# Substitutions in an antibody Fv modelled against a Streptomyces peptidoglycan binding-like domain-containing protein

Target sequence: MNPCDDYSAVATTAGTAWLPVCSGTDTSCELRRGHRSPGVLALQVSLNQCYGQGILEDGDFGPVTERALKRAQAAAGTTVDGVYGPYTRDAMLHAGTWGDERLRYDGPGGK

Starting Fv, heavy and light variable domains: VH: QVQLVQSGAEVKKPGASVKVSCKASGYTFTRSWIHWVRQAPGQGLEWMGYIFPGFGSTKYNEKFKGKATMTSDTSASTAYMELSSLRSDDTAVYYCARKTFSVNGLDYWGQGTTVTVSS VL: DIVMTQSPSTLSASVGDRVTITCKASQSIDDRLAWYQQKPGKAPKLLISDASTLQSGVPSRFSGSGSGTEFTLTISSLQPDDFATYFCQQLDTGPRTFGQGTKLEIK

The site on this Streptomyces protein had a hydrophobic part, where helix residues P38, L41, A42 and V45 joined strand residues Y7 and W18. A largely acidic target loop ran through L56, E57, D58 and D60 toward a helix bearing V64, and target D6 and R36 supplied further charges.

Antibody residues are labelled heavy or light and numbered sequentially along each chain, rather than by an antibody scheme. All structures and binding outcomes here were computed, and none was measured. Each round altered the working design, meaning the best one up to that point.

## Round 1: heavy R31Y + F55R + S57T

Heavy R31 formed a salt bridge with target D6, heavy F55 lay against target Y7, W18, L41 and V45, and heavy S57 hydrogen-bonded to target E57. Predicted binding was essentially unchanged, and the starting design was retained.

Heavy Y31 hydrogen-bonded to target D6 and reached P38, heavy R55 touched only target V45, and heavy T57 had no stable partner. Heavy W33 lost its contact with target L41 and its bond to the E57 backbone. Gains at the new tyrosine may have offset these losses.

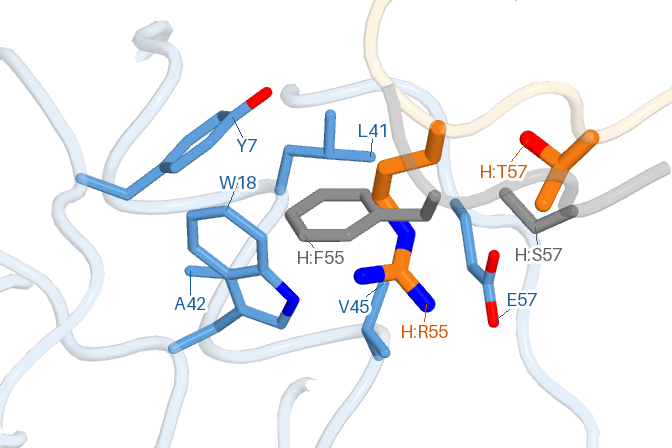
Heavy F55R + S57T near target Y7, W18, L41, V45 and E57, with old side chains gray, new ones orange and target residues blue. In every panel, a dashed line is a polar contact in that particular model; a bond that most other predictions lack is treated as absent in the text.

## Round 2: heavy F55A + S102R

Heavy F55 covered the hydrophobic patch, while heavy S102 only grazed target R36. The pair weakened predicted binding, and no reliable complex emerged. Alanine probably left the patch exposed, and the added arginine may have repelled target R36.

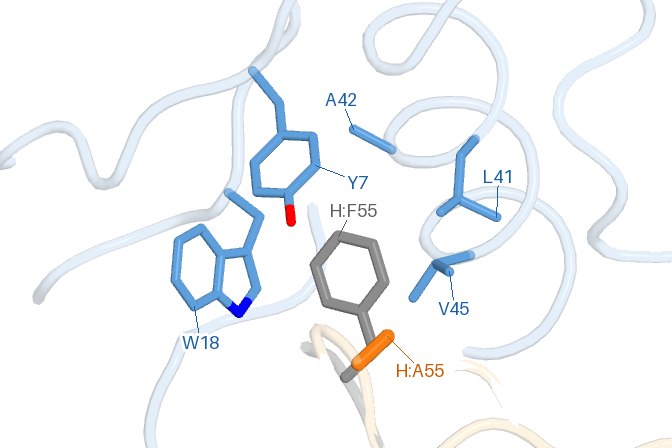
Heavy F55A, overlaid on the earlier design's pose, with target Y7, W18, L41, A42 and V45.

## Round 3: heavy W33F + F55R

Heavy W33 rested on target L41 and D58 and hydrogen-bonded to the E57 backbone; heavy F55 sat on the hydrophobic patch. Predicted binding was weaker, and the variant's placement was uncertain. Phenylalanine lacks the indole NH of tryptophan, so a lost backbone bond may have compounded the cost of putting a charge on a nonpolar surface.

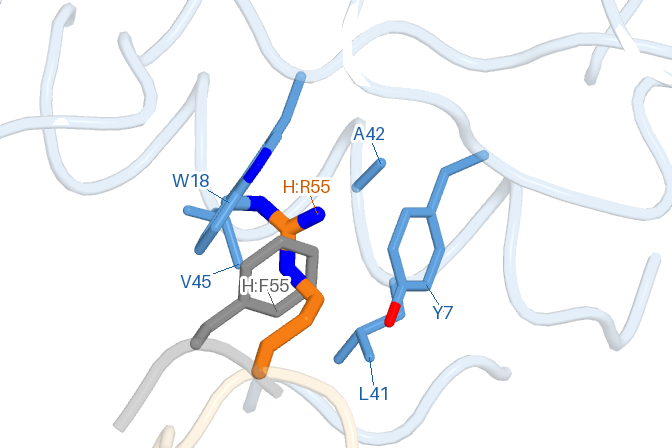
Heavy F55R with target Y7, W18, L41, A42 and V45.

## Round 4: heavy F52V + G54L + F55V

In CDR-H2, heavy F52 contacted target L41, heavy G54 brushed target W18, and heavy F55 touched both, along with target Y7 and V45. This variant was predicted to bind more weakly, and its contacts could not be assigned. The valines may have been too short to reach the patch, or replacing glycine may have strained the loop.

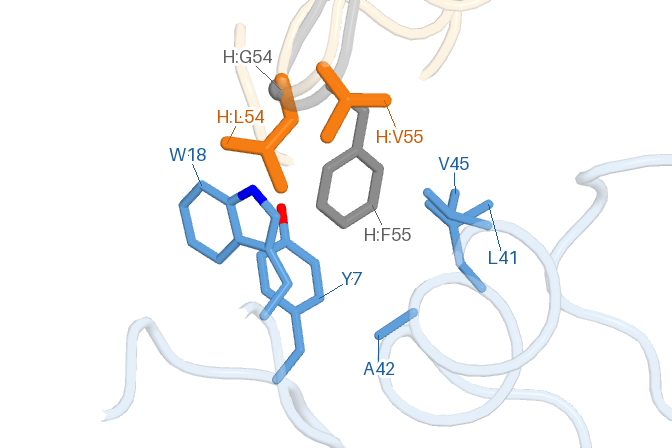
Heavy G54L + F55V, overlaid on the earlier design's pose, with target Y7, W18, L41 and V45.

## Round 5: heavy F101W + light G94W

Heavy F101 nestled against target S37, P38, L41 and G59, and light G94 scarcely reached target L56. Weaker predicted binding followed, without a dependable structure. Either tryptophan could have been too bulky for the space available.

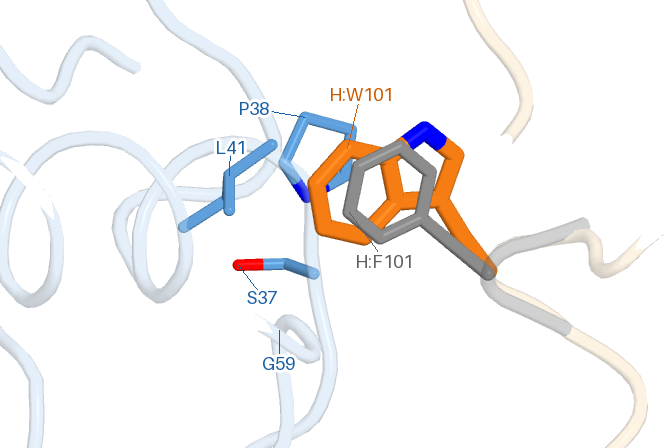
Heavy F101W with target S37, P38, L41 and G59.

## Round 6: heavy F55L + F101V

Both phenylalanines touched target L41, with heavy F55 extending toward target W18 and heavy F101 toward target P38. Predicted binding weakened, and the binding mode was unresolved. The replacements were hydrophobic but smaller, which suggested that reach and shape mattered at one or both positions.

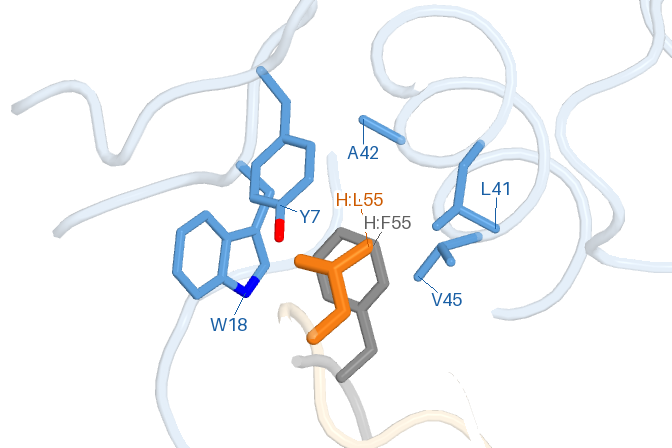
Heavy F55L with target Y7, W18, L41, A42 and V45.

## Round 7: heavy R31Y + W33F + F55R

Heavy R31 paired with target D6, heavy W33 spanned target L41 and the acidic loop, and heavy F55 occupied the hydrophobic patch. The combination gave weaker predicted binding and no trustworthy pose. It differed from the neutral round 1 variant by carrying heavy W33F instead of S57T, so losing the tryptophan, lacking the threonine, or both probably explained the gap.

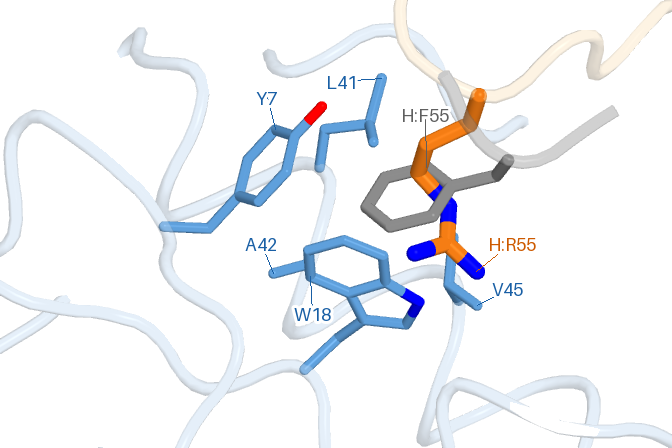
Heavy F55R beside target Y7, W18, L41, A42 and V45.

## Round 8: heavy S57Y + K59G + S102N

Heavy S57 hydrogen-bonded to target E57, heavy K59 bonded to the target I55 backbone and leaned on L56, and heavy S102 lay at the edge of target R36. Binding was predicted to be weaker, leaving the starting sequence as the working design. The complex could not be modelled with confidence. Glycine would remove the lysine's hold on the loop, and tyrosine may have crowded it.

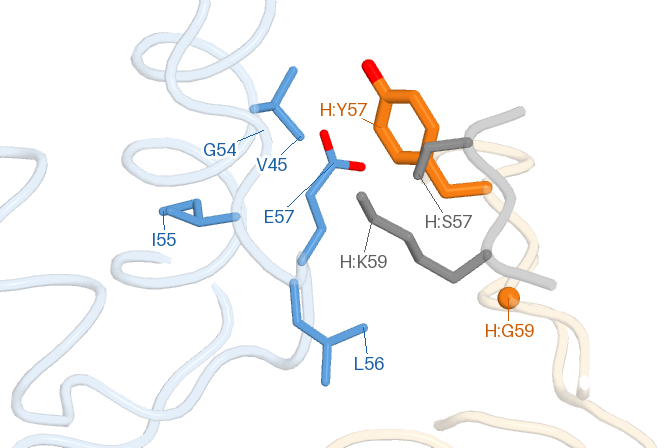
Heavy S57Y + K59G with target V45, G54, I55, L56 and E57.

## Round 9: heavy F52Y + S57T

Heavy F52 touched target L41, and heavy S57 hydrogen-bonded to target E57. Predicted binding became much stronger, and this variant became the working design.

Heavy Y52 kept the contact with target L41 while packing against and hydrogen-bonding to target Y7. Heavy T57 preserved the bond to target E57. The added tyrosine hydroxyl offered the most visible explanation, although the branched threonine may also have steadied CDR-H2, and neither was tested alone.

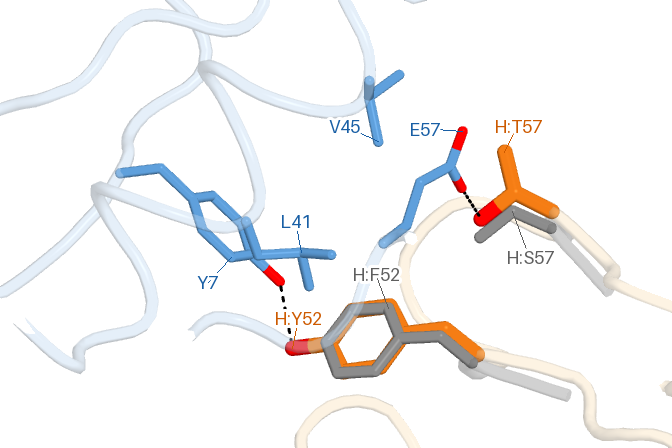
Heavy F52Y + S57T with target Y7, L41, V45 and E57.

## Round 10: heavy Y50R + F55Y

Heavy Y50 hydrogen-bonded to the target E57 backbone, and heavy F55 now touched target A42 as well as Y7, W18, L41 and V45. The result was far weaker predicted binding, with no reliable geometry. Despite the acidic loop nearby, arginine may have failed to replace the tyrosine's fit, and a hydroxyl at heavy 55 may have suited the nonpolar patch poorly.

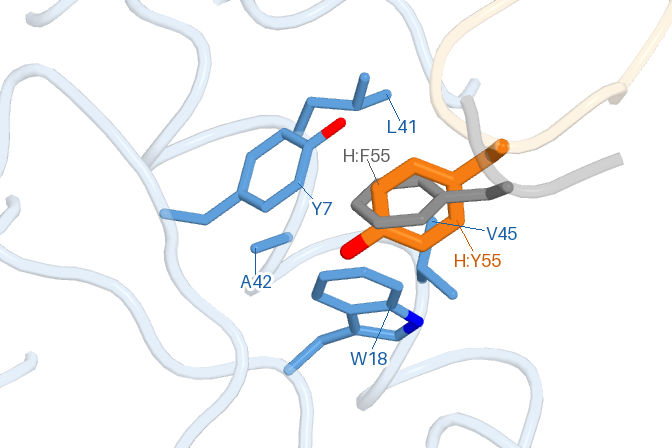
Heavy F55Y with target Y7, W18, L41, A42 and V45.

## Round 11: heavy F55Y + T57Y

Heavy F55 lay across the hydrophobic patch, and heavy T57 bonded to target E57. Predicted binding fell sharply, and the interface was left undefined. Each tyrosine had appeared in an earlier unfavorable combination, consistent with limited room here, though neither was isolated.

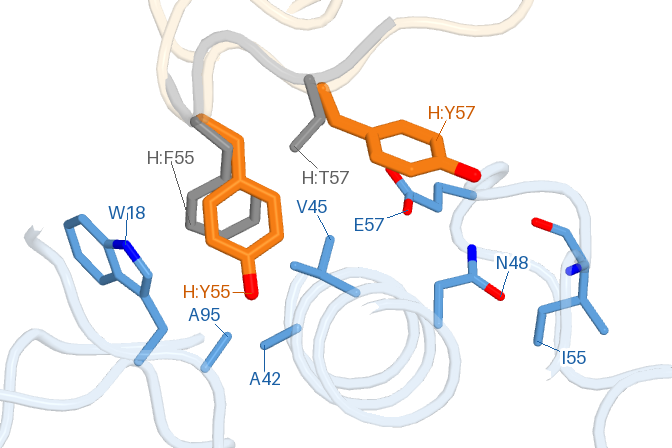
Heavy F55Y + T57Y, overlaid on the earlier design's pose, with target W18, A42, V45, N48, I55 and E57.

## Round 12: heavy F55M + light L91S

Heavy F55 contacted target Y7, W18, L41, A42 and V45, whereas light L91 had no persistent target contact. Together the substitutions greatly strengthened predicted binding, and both were carried forward.

Heavy M55 covered the same patch except for target V45, which heavy T57 now touched. Light S91 lightly contacted target L56 and D58. Heavy K99 gained a hydrogen bond to the target D58 backbone, while light R96 lost its salt bridge to that residue. Flexible methionine may have fitted the patch better, or the small serine may have let neighboring loops settle differently.

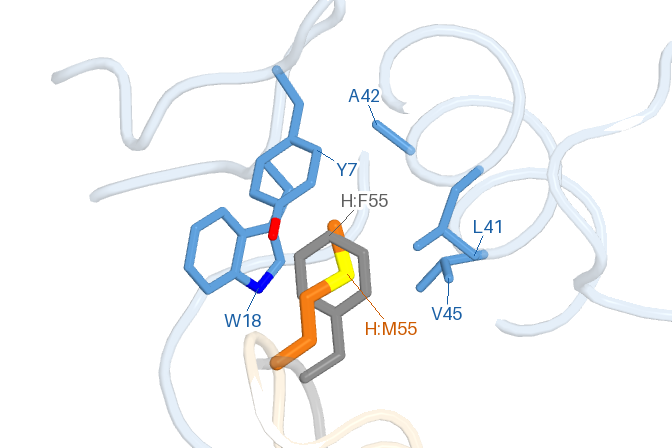
Heavy F55M with target Y7, W18, L41, A42 and V45.

## Round 13: heavy W33K + light R32N

Heavy W33 lay against target L41, E57 and D58 and bonded to the E57 backbone. Light R32 formed a salt bridge with target D60, close to the like charge of target R36. Predicted binding was much weaker, and no credible pose was obtained. Losing the broad indole and the salt bridge probably outweighed any relief of repulsion.

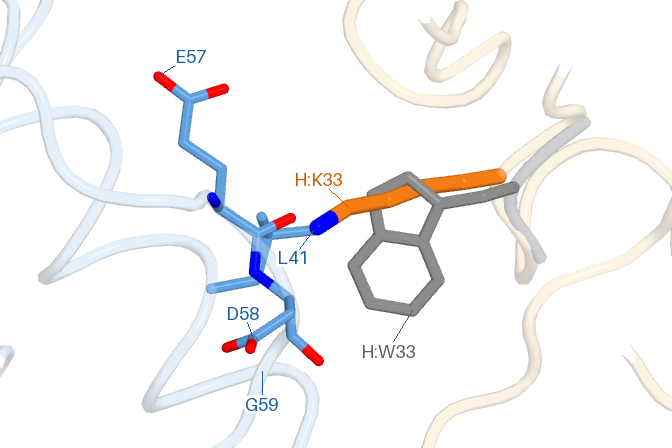
Heavy W33K, overlaid on the earlier design's pose, with target L41, E57, D58 and G59.

## Round 14: heavy Y52P + light D50S

Heavy Y52 hydrogen-bonded to target Y7 and contacted Y7 and L41; light D50 made a salt bridge with target R36. These changes weakened predicted binding substantially.

Heavy P52 made no lasting contact, light S50 held target R36 by only a hydrogen bond, and heavy T57 left target V45. Heavy W33, Y50 and P53 gained packing against target G59, L56 and L41, respectively, but this apparently could not replace the tyrosine and the charge pair.

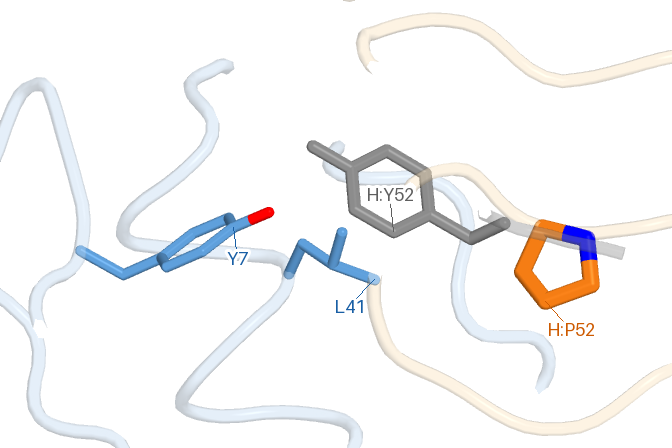
Heavy Y52P with target Y7 and L41.

## Round 15: heavy T57I + light R32F

Heavy T57 rested on target V45, and light R32 paired with target D60 near R36. The variant was far weaker in predicted binding, so the working design remained that of round 12.

Heavy I57 lay against target E57 and light F32 against target D60. Setting nonpolar groups beside carboxylates probably hindered their hydration without offering a polar partner. New salt bridges from light D30 to target R33 and light R96 to target D58 did not compensate, nor did a bond from heavy K59 to the target I55 backbone.

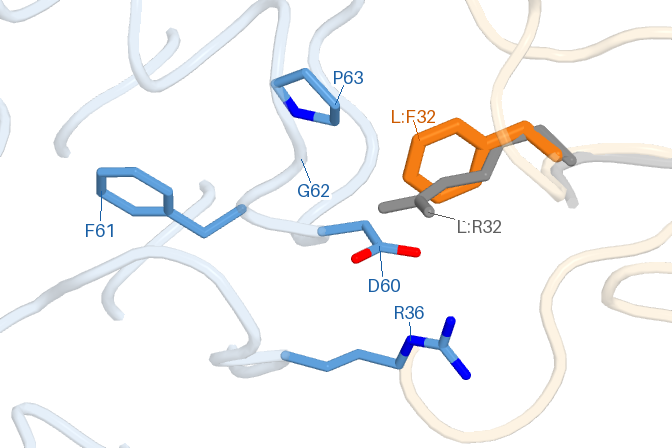
Light R32F with target R36, D60, F61, G62 and P63.

## Round 16: heavy W33F + Y52F + M55P

Heavy W33 bonded to the target E57 backbone, heavy Y52 bonded to target Y7, and heavy M55 covered target Y7, W18, L41 and A42. A large loss of predicted binding resulted, with no well-defined complex. Neither phenylalanine could supply the former hydrogen bond, and proline may have distorted CDR-H2.

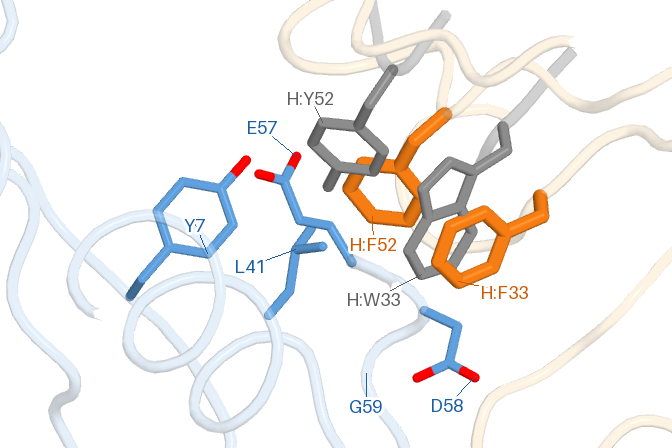
Heavy W33F + Y52F with target Y7, L41, E57, D58 and G59.

## Round 17: light D92Y + T93I + R96L

In CDR-L3, light D92 and T93 only skimmed target L56 and V64, and light R96 had little contact left with target D58. Predicted binding was much stronger, and all three substitutions entered the working design.

Light Y92 and I93 packed against target V64, and light L96 against target L56. Heavy Y50 gained a hydrogen bond to the target E57 side chain, while heavy K99 lost its bond to the target D58 backbone. Exchanging loosely engaged polar residues for nonpolar packing probably drove the gain, though the individual contributions were not separated.

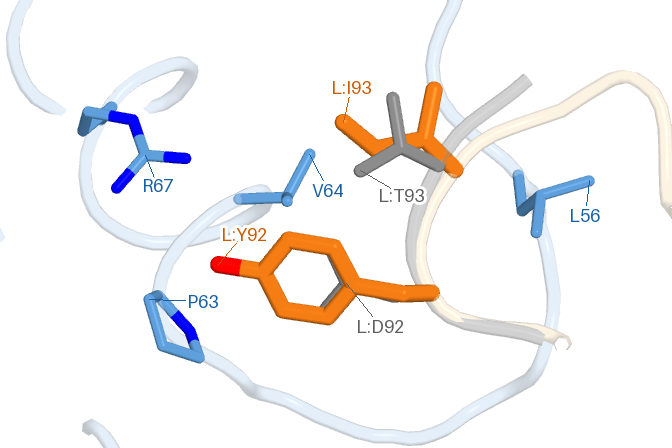
Light D92Y + T93I with target L56, P63, V64 and R67.

## The resulting design

The best design came from round 17 and carried heavy F52Y + F55M + S57T and light L91S + D92Y + T93I + R96L. Its predicted binding was far stronger than that of the starting Fv, and its interface was modelled with confidence.

Final sequence: VH: QVQLVQSGAEVKKPGASVKVSCKASGYTFTRSWIHWVRQAPGQGLEWMGYIYPGMGTTKYNEKFKGKATMTSDTSASTAYMELSSLRSDDTAVYYCARKTFSVNGLDYWGQGTTVTVSS VL: DIVMTQSPSTLSASVGDRVTITCKASQSIDDRLAWYQQKPGKAPKLLISDASTLQSGVPSRFSGSGSGTEFTLTISSLQPDDFATYFCQQSYIGPLTFGQGTKLEIK

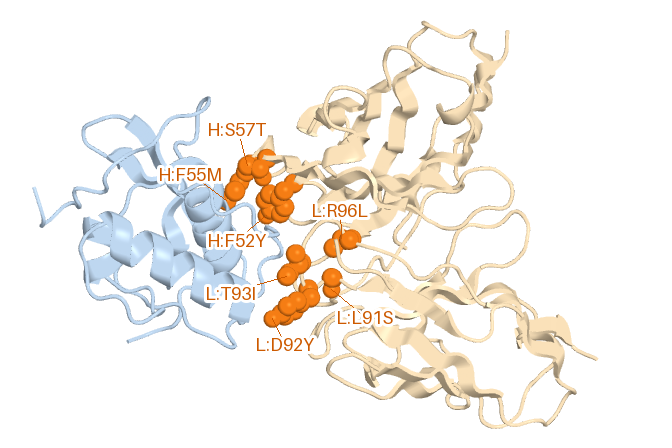
The whole final complex, with the target pale blue, the binder pale orange and side chains that differ from the start as orange spheres.

## What the predictions favored

On the target's nonpolar surfaces, the predictions favored closely fitted hydrophobic side chains. Heavy W33, Y52, M55 and F101 gathered around target L41, with the tryptophan and tyrosine also supplying hydrogen bonds. A small threonine at heavy 57 met target V45, and light Y92, I93 and L96 covered target V64 and L56.

At the target's polar groups, they favored complementary partners: heavy R31 for target D6, light R32 and heavy N104 for target D60, light D50 for target R36, and heavy Y50 for target E57. Heavy K59 lay along target I55 and L56 and bonded to the G54 backbone.

The predictions argued against replacing heavy W33, resizing heavy F101, putting proline in CDR-H2, placing bulky residues at heavy 57, or giving up the salt bridges of light R32 and D50. Hydrophobicity alone did not ensure a gain at heavy 55, where alanine, valine, leucine and tyrosine appeared only in variants with weaker predicted binding; arginine there was at best neutral. Because every round combined substitutions, these preferences were firmer for the combinations than for any single position.